# Mutating a nanobody against a Streptomyces acyl carrier protein

Our starting design is a nanobody modelled against an acyl carrier protein from Streptomyces. All structures and binding outcomes here are computational estimates, not measurements.

The target: MDATNRDVVSKAIGQYISENFLDGSDVSELAPDTPLVEWGVLSSMNTSLLLAYIQSDLGVAVPPTHLTARNFADLDAITDLVHTLATEAA

The starting nanobody, numbered sequentially rather than by an antibody scheme: QVQLQESGGGLVQAGGSLRLSCAASGGTSRIRMMAWFRQAPGKAREFAAGIIVASGYTDYEDSVKGRFTISRDNAKNTMYLQMNSLKPEDTAVYYCAAGVRLRGRYLSEPSYYDYWGKGTQVTVSS

Here is the predicted structure of the unmutated complex.
């Protein structure tokens, strides 16, 4: 999976969140600015699961210093973080 | 295919309490967000309270904060609105709403809700 392509990253993370945290094999419309942390979709447990997915499937390790509510607030924020880390590692 | 049925409305004295129920049936595993809206005579329908099913996150209209409590019993597929310290301005038809997609930025937006109940009348007398 090409983590240096922002659209690929956004689609992968959005699909993972919908399938695993929103009880849906049906890929719901998850708007890129829907507040994931504020609305409780990303708990500490769910964030840990998401980080494991990002590492295993996108090949991106998120440093502990980047694990902030702002960086994980919504799909756009997570995508930007992961895409930036992927392009810096390249 | 999701059907919503409100109950618990009625006539109550100012300062009193009521508990509304919204029973959901048909395709209920698809529900992602639920809310109570209300419409007073001659006024637009307005948001009262909302809940995110997956997390239990809640939000309230300012005029009802501290007096109303929204909750949900996942096993019964039933949402509740506990209304305390009722005032005459709380008089309205109360509608249950359910959305099957997690979208938007605010629970208060009616267009995010795909299914609506028929409403239950709440009347608060002075």
């Amino acid at each position: 999976m090409d983590a240096t392509n922002r659209d690929v990253v956004s689609k992968a993370i959005g699909q993972y969140i919908s399938e695993n945290f929103l009880d849906g094999s049906d890929v719901s419309e998850l708007a890129p600015d829907t507040p994931l942390v504020e609305w409780g979709v990303l708990s500490s447990m769910n964030t840990s699961l998401l980080l494991a997915y990002i590492q295993s499937d996108l090949g991106v390790a998120v440093p502990p210093t980047h694990l902030t509510a702002r960086n994980f607030a919504d799909l756009d924020a997570i995508t930007d973080l992961v895409h930036t880390l992927a392009t810096e590692a390249a | 295919q999701v059907q919503l049925q409100e109950s618990g409305g009625g006539l109550v004295q100012a300062g009193g309490s009521l508990r509304l129920s919204c029973a959901a049936s048909g395709g209920t595993s698809r529900i992602r967000m639920m809310a109570w809206f209300r419409q007073a005579p001659g006024k637009a329908r307005e948001f009262a309270a909302g809940i995110i099913v997956a997390s239990g996150y809640t939000d309230y209209e300012d005029s009802v904060k501290g007096r109303f409590t929204i909750s949900r019993d996942n096993a019964k597929n039933t949402m509740y609105l506990q209304m305390n310290s009722l005032k005459p301005e709380d008089t309205a038809v109360y509608y249950c709403a359910a959305g099957v997609r997690l979208r938007g930025r605010y629970l208060s937006e009616p267009s995010y809700y795909d299914y609506w109940g028929k409403g239950t009348q709440v009347t608060v007398s002075s």

The nanobody's Ile52, Tyr57, Leu102 and Leu107 gather around the target's Trp39, while Ser55 hydrogen-bonds to that residue's backbone. In CDR3, Arg103 and Arg105 form salt bridges with the target's Glu29 and Asp33. Each candidate is built on, and compared with, the best design so far: the reference.

## Ser55Asn + Leu102Asn

Does this candidate gain or lose affinity? It is predicted to lose a great deal, and yields no reliable model of the complex. Leu102 lies against the target's Leu22 and Trp39, a greasy spot that probably suits a polar amide poorly, though Asn55 may also contribute.

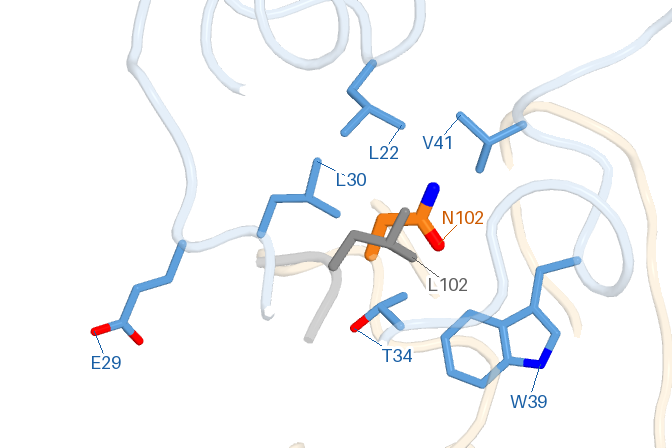
Leu102Asn, overlaid on the reference pose near the target's Leu22 and Trp39, with the old side chain gray, the new one orange and target residues blue. Here and below, any dashes link polar atoms that lie close in one sampled model; only those that persist from model to model count as bonds in the text.

## Leu102Met + Arg103Gly

True or false: this pair changes binding very little? False; predicted binding improves. Met102 keeps leucine's contacts, reaches the target's Leu30 and Thr34, and forms backbone hydrogen bonds with its Glu29, Ala31 and Thr34. Gly103 trades the salt bridge for a backbone bond to Thr34. Together, flexible methionine and tiny glycine may let the loop settle closer. Both carry forward.

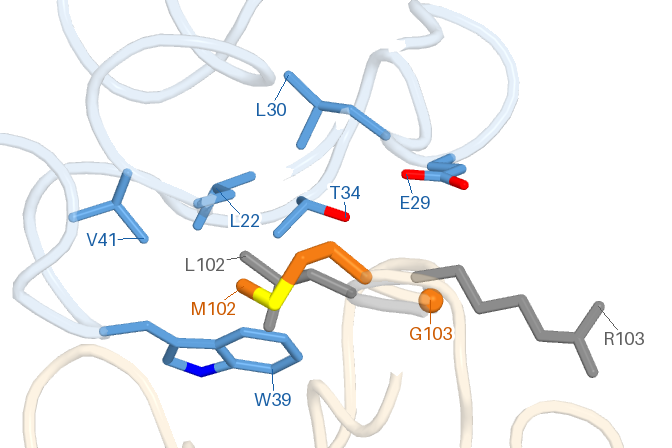
Leu102Met + Arg103Gly beside the target's Leu22, Glu29, Leu30, Thr34 and Trp39.

## Arg32Val + Gly103His

Which binds more strongly, candidate or reference? The reference, by prediction. Val32 cannot make arginine's hydrogen bonds to the target's Leu22 and Asp23 backbone. His103 meets the target's Ala31, but its bond to Thr34 disappears, as do Met102's bonds to Glu29 and Thr34.

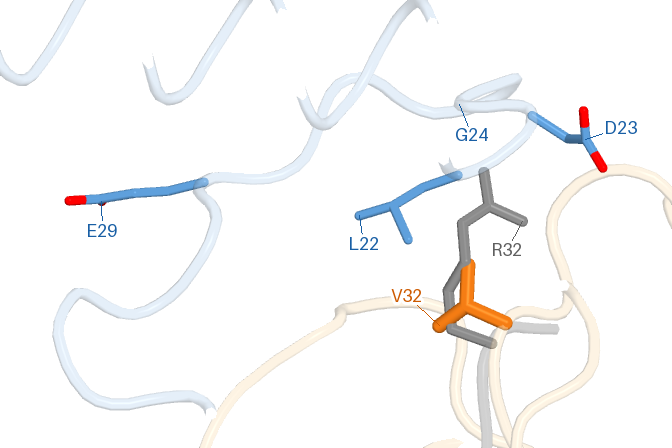
Arg32Val near the target's Leu22, Asp23 and Glu29.

## Ser55Thr + Leu107Pro

What is the expected outcome? Probably diminished binding. Thr55 keeps serine's hydrogen bond and adds contact with the target's Trp39 and Val41. Pro107 still touches Trp39, but Gly104 loses its backbone bond to the target's Thr34, perhaps because proline constrains CDR3.

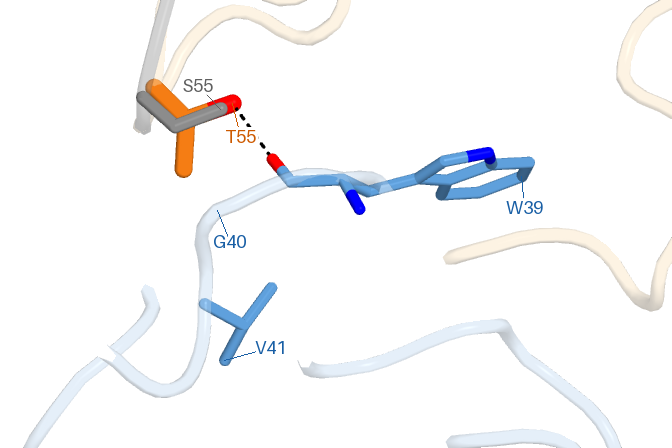
Ser55Thr beside the target's Trp39, Gly40 and Val41.

## Ser55Ala + Tyr57Thr

Is affinity gained or lost? Predicted affinity falls sharply, with no dependable pose. Alanine lacks the hydroxyl that bonds to the target's Trp39 backbone, and threonine lacks the ring that covers Glu38 and Trp39. Either loss could matter.

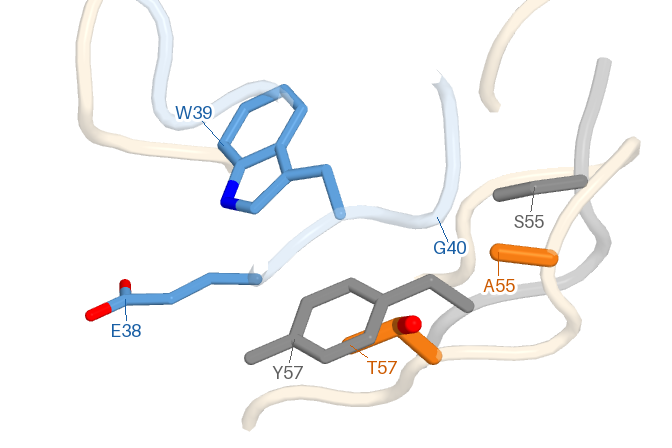
Ser55Ala + Tyr57Thr near the target's Glu38, Trp39 and Gly40.

## Ser55Thr + Tyr57Ser + Gly104Ser

True or false: binding hardly changes? False; it deteriorates greatly in the prediction, and the docking is uncertain. Thr55 retains a hydroxyl, so suspicion falls on the missing ring at 57 and the added side chain at 104, next to the target's Thr34.

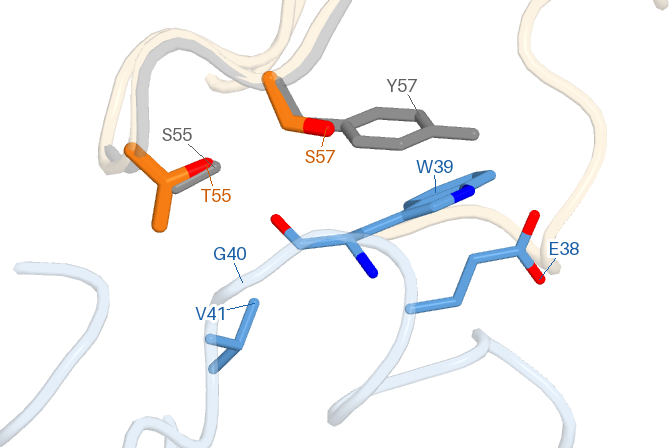
Ser55Thr + Tyr57Ser, overlaid on the reference pose by the target's Glu38, Trp39 and Gly40.

## Ser55Thr + Leu107Met

How does this rank against the reference? The candidate is predicted to be stronger. Thr55 keeps the bond to the target's Trp39 and adds contact with Val41, while Met107 rests against Trp39. Only position 107 differs from the earlier proline candidate, so methionine suits this spot better than proline. Both mutations are kept.

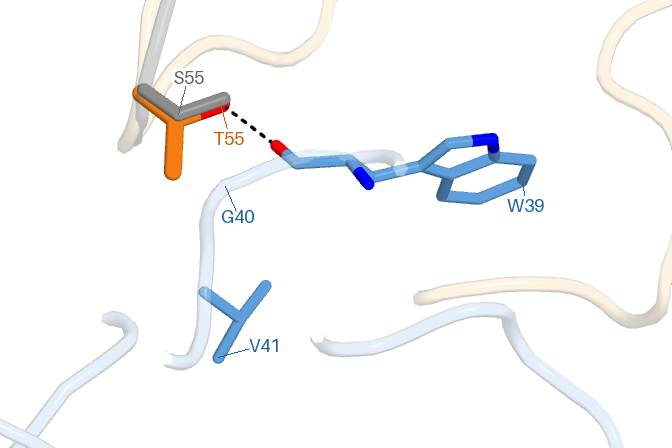
Ser55Thr against the target's Trp39, Gly40 and Val41.

## Ser29Glu + Tyr57Leu + Tyr106Pro

What should we expect here? Probably weaker binding. Leu57 still touches the target's Trp39 but gives up tyrosine's hydrogen bond and contact with Glu38. The nanobody's positions 29 and 106 have little contact either way. A new salt bridge from Arg105 to the target's Glu38 apparently fails to compensate.

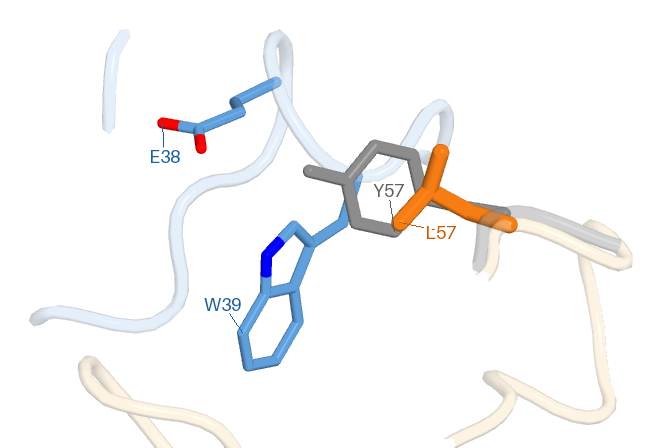
Tyr57Leu beside the target's Glu38 and Trp39.

## Tyr57Phe + Gly104Asp

Does affinity rise or fall? It is predicted to fall steeply. Phe57 loses the hydrogen bond but still covers the target's Glu38 and Trp39. Asp104 replaces glycine's backbone bond to Thr34 with a negative charge close to the target's Asp33, where repulsion is likely.

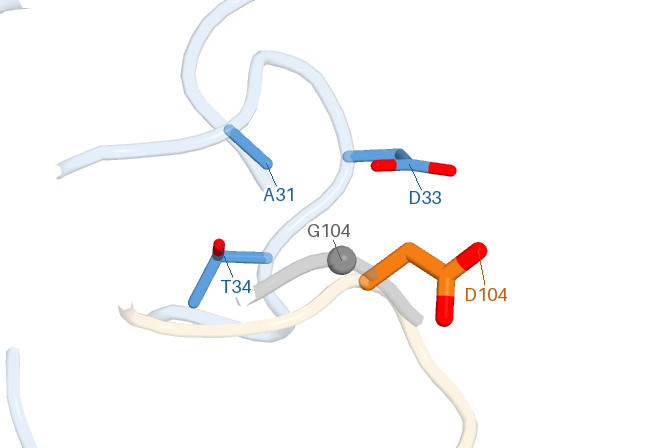
Gly104Asp near the target's Ala31, Asp33 and Thr34.

## Met33Arg + Tyr57Phe

True or false: these mutations make little difference? False; modelled binding improves. Phe57 keeps the ring contacts, so tyrosine's hydroxyl looks dispensable, which casts suspicion on Asp104 in the previous candidate. The nanobody's Arg33, like methionine, only brushes the target's Trp39, and Arg105 gains a backbone bond to the target's Asp33. These contacts don't clearly explain the gain. The pair joins the reference.

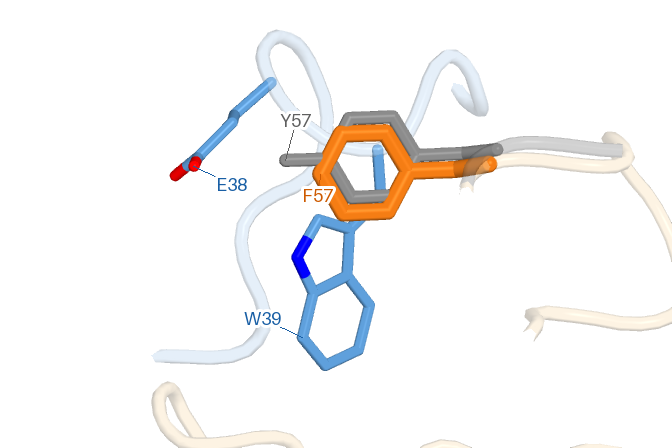
Tyr57Phe beside the target's Glu38 and Trp39.

## Gly104Asp + Glu109Asp

Candidate or reference: which holds tighter? The reference is predicted to, by far, and the candidate has no trustworthy pose. Glu109 makes no lasting target contact, whereas Gly104 skims the target's Asp33, Thr34 and Pro35, where aspartate's bulk and charge probably fit badly.

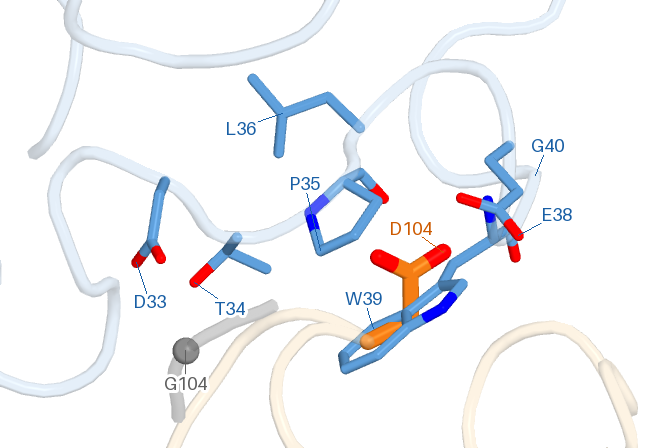
Gly104Asp, overlaid on the reference pose near the target's Asp33, Thr34 and Pro35.

## Val100Leu + Gly104Asp + Glu109Asp

What is the likely result? Greatly diminished predicted binding, again without a convincing complex. Val100 only grazes the target's Glu29, and enlarging it does not offset the two aspartates.

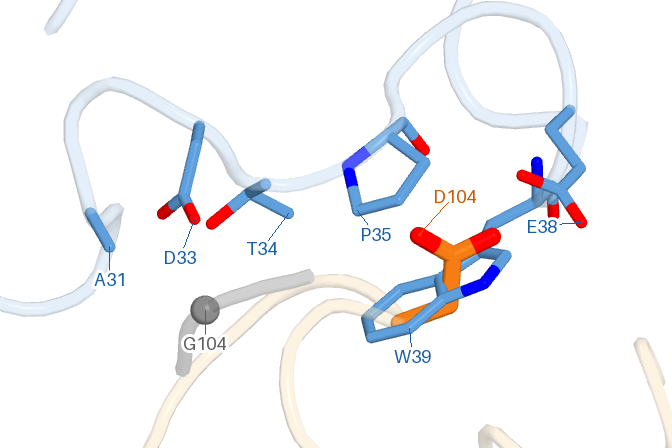
Gly104Asp, overlaid on the reference pose by the target's Ala31, Asp33 and Thr34.

## Ile52Val + Phe57Asp + Arg101Trp

Do these gain or lose affinity? They are predicted to lose heavily, leaving the pose unresolved. Val52 trims a side chain touching the target's Trp39, Asp57 swaps a ring for an acid beside Glu38, and Trp101 removes a positive charge next to Glu29. Any could be responsible.

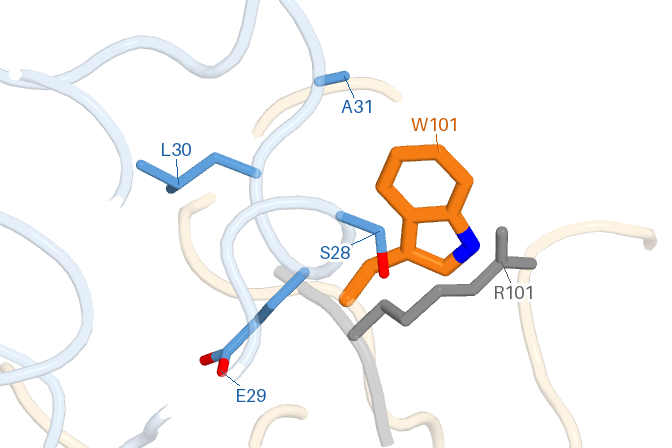
Arg101Trp, overlaid on the reference pose near the target's Ser28, Glu29 and Leu30.

## Arg32Tyr + Ala54Asp + Phe57Leu

True or false: binding stays about the same? False; predicted binding is much worse, and no pose is credible. Tyr32 cannot replace the salt bridge arginine now makes with the target's Glu29. Asp54 brings charge toward its hydrophobic Leu22, and Leu57 removes the ring over Trp39.

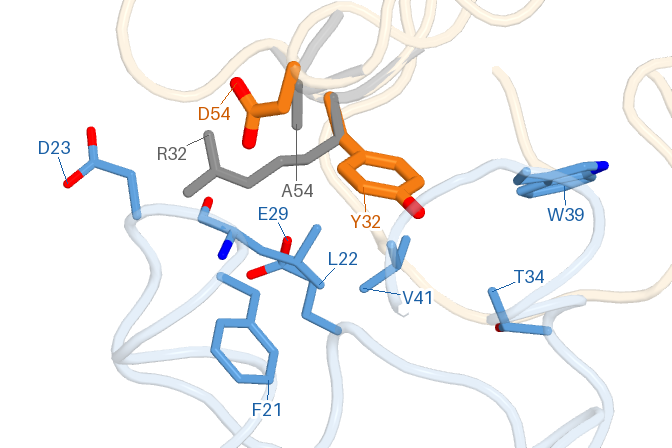
Arg32Tyr + Ala54Asp, overlaid on the reference pose near the target's Leu22, Asp23 and Glu29.

## Ala54Ile + Val100Leu + Gly104Asp

Which ranks higher, this candidate or the reference? The reference is far stronger in the prediction, and the candidate cannot be placed reliably. Ala54 and Val100 touch the target only lightly. Asp104, common to several large losses, is the likeliest cause.

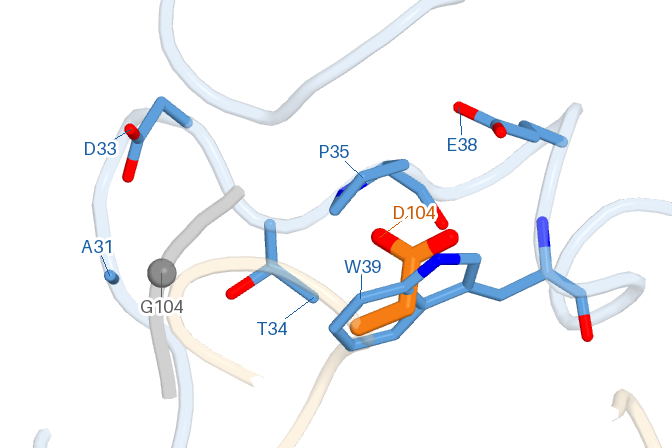
Gly104Asp, overlaid on the reference pose beside the target's Asp33, Thr34 and Pro35.

## Ala54Ile + Val100Leu + Glu109Asp

What outcome is expected? Probably improved binding. Ile54 nestles against the target's Leu22, which alanine hardly reaches, while Leu100 and Asp109 make no lasting contact. The hydrophobic contact is a plausible explanation, though it is not tested alone. Each pair of these mutations fares badly with Asp104, further implicating that residue. All three carry forward.

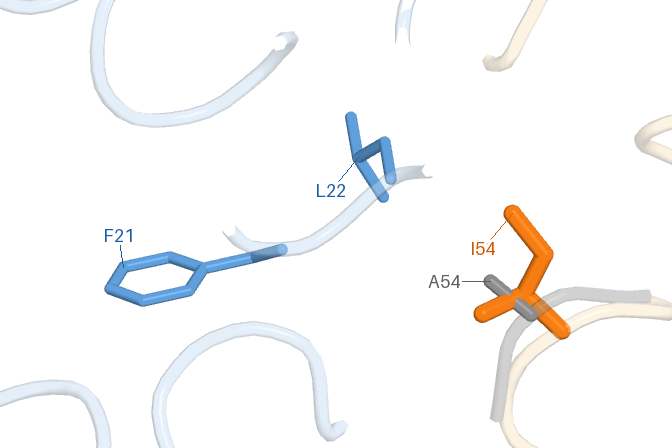
Ala54Ile beside the target's Phe21 and Leu22.

## Phe57Asn + Gly103Leu

Is there a gain or a loss? A large predicted loss. Asn57 hydrogen-bonds to the target's Glu38 backbone and touches Trp39, but offers no ring. Leu103 exchanges glycine's bond to Thr34 for glancing contacts, and Met102 gains backbone bonds but loses the target's Leu30.

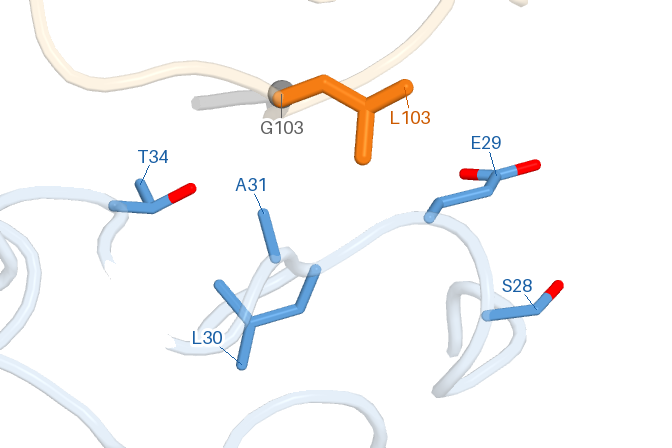
Gly103Leu near the target's Glu29, Ala31 and Thr34.

## Phe57Val + Gly103Thr + Met107Tyr

True or false: this combination leaves binding much as it is? False; computed binding drops sharply. Val57 and Tyr107 both touch the target's Trp39, but position 57 loses Glu38. Thr103 bonds to the Glu29 backbone instead of Thr34, and Met102 again loses Leu30, suggesting that a side chain at 103 shifts the loop.

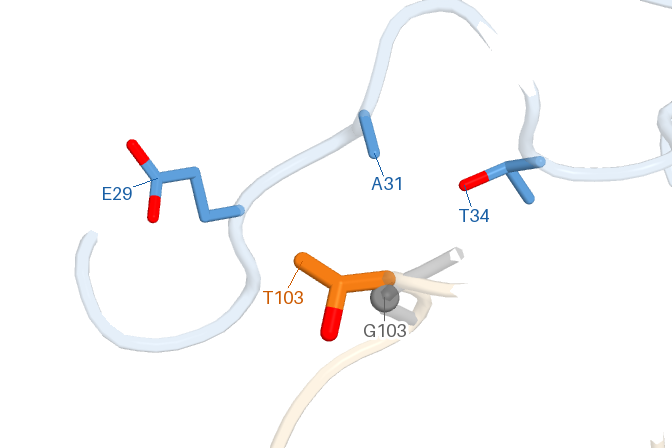
Gly103Thr near the target's Glu29, Ala31 and Thr34.

## Arg30Phe + Arg33Gln

Which is the stronger binder? The reference, by a wide predicted margin. The nanobody's position 30 stays clear of the target and its position 33 only brushes Trp39, while Met102 exchanges the target's Leu30 for Val41. The contacts explain little, though losing two positive charges may matter against this acidic surface.

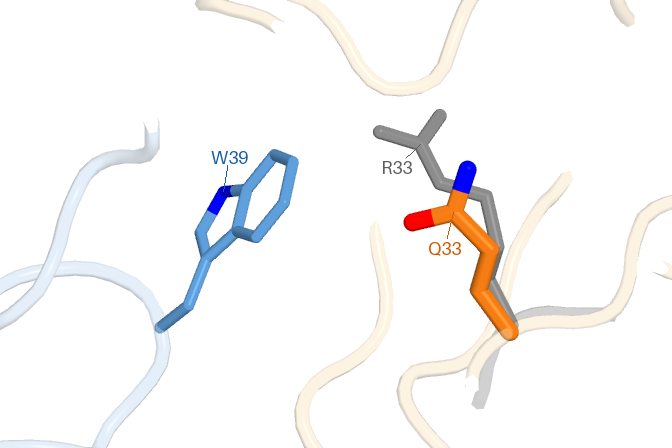
Arg33Gln near the target's Trp39.

## What the predictions favor

The best design carries Met33Arg + Ala54Ile + Ser55Thr + Tyr57Phe + Val100Leu + Leu102Met + Arg103Gly + Leu107Met + Glu109Asp. It has a confidently modelled interface and is predicted to bind far better than the start.

Its sequence: QVQLQESGGGLVQAGGSLRLSCAASGGTSRIRRMAWFRQAPGKAREFAAGIIVITGFTDYEDSVKGRFTISRDNAKNTMYLQMNSLKPEDTAVYYCAAGLRMGGRYMSDPSYYDYWGKGTQVTVSS

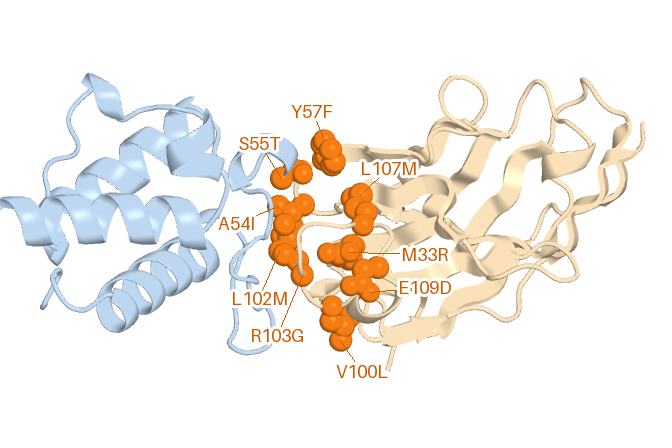
The final complex, with the target pale blue, the nanobody pale orange and side chains that differ from the start as orange spheres.

The predictions favor a hydrophobic collar around the target's Trp39: isoleucine at the nanobody's 52, an aromatic ring at 57 and methionine at 107, with a small hydroxyl side chain at 55 bonding to the Trp39 backbone. The target's Leu22 suits nonpolar partners too, with Ile54 beside it and Met102 reaching on to Leu30.

Along the target's loop from Glu29 to Pro35, they favor glycines at the nanobody's 103 and 104, which seem to permit a close backbone approach, and arginines at 32, 101 and 105 near its acidic residues. Although mutations are only tested in combination, the pattern argues against losing the ring at 57, placing proline at 107, stripping arginines from CDR1 and, most clearly, putting aspartate at 104 beside the target's Asp33.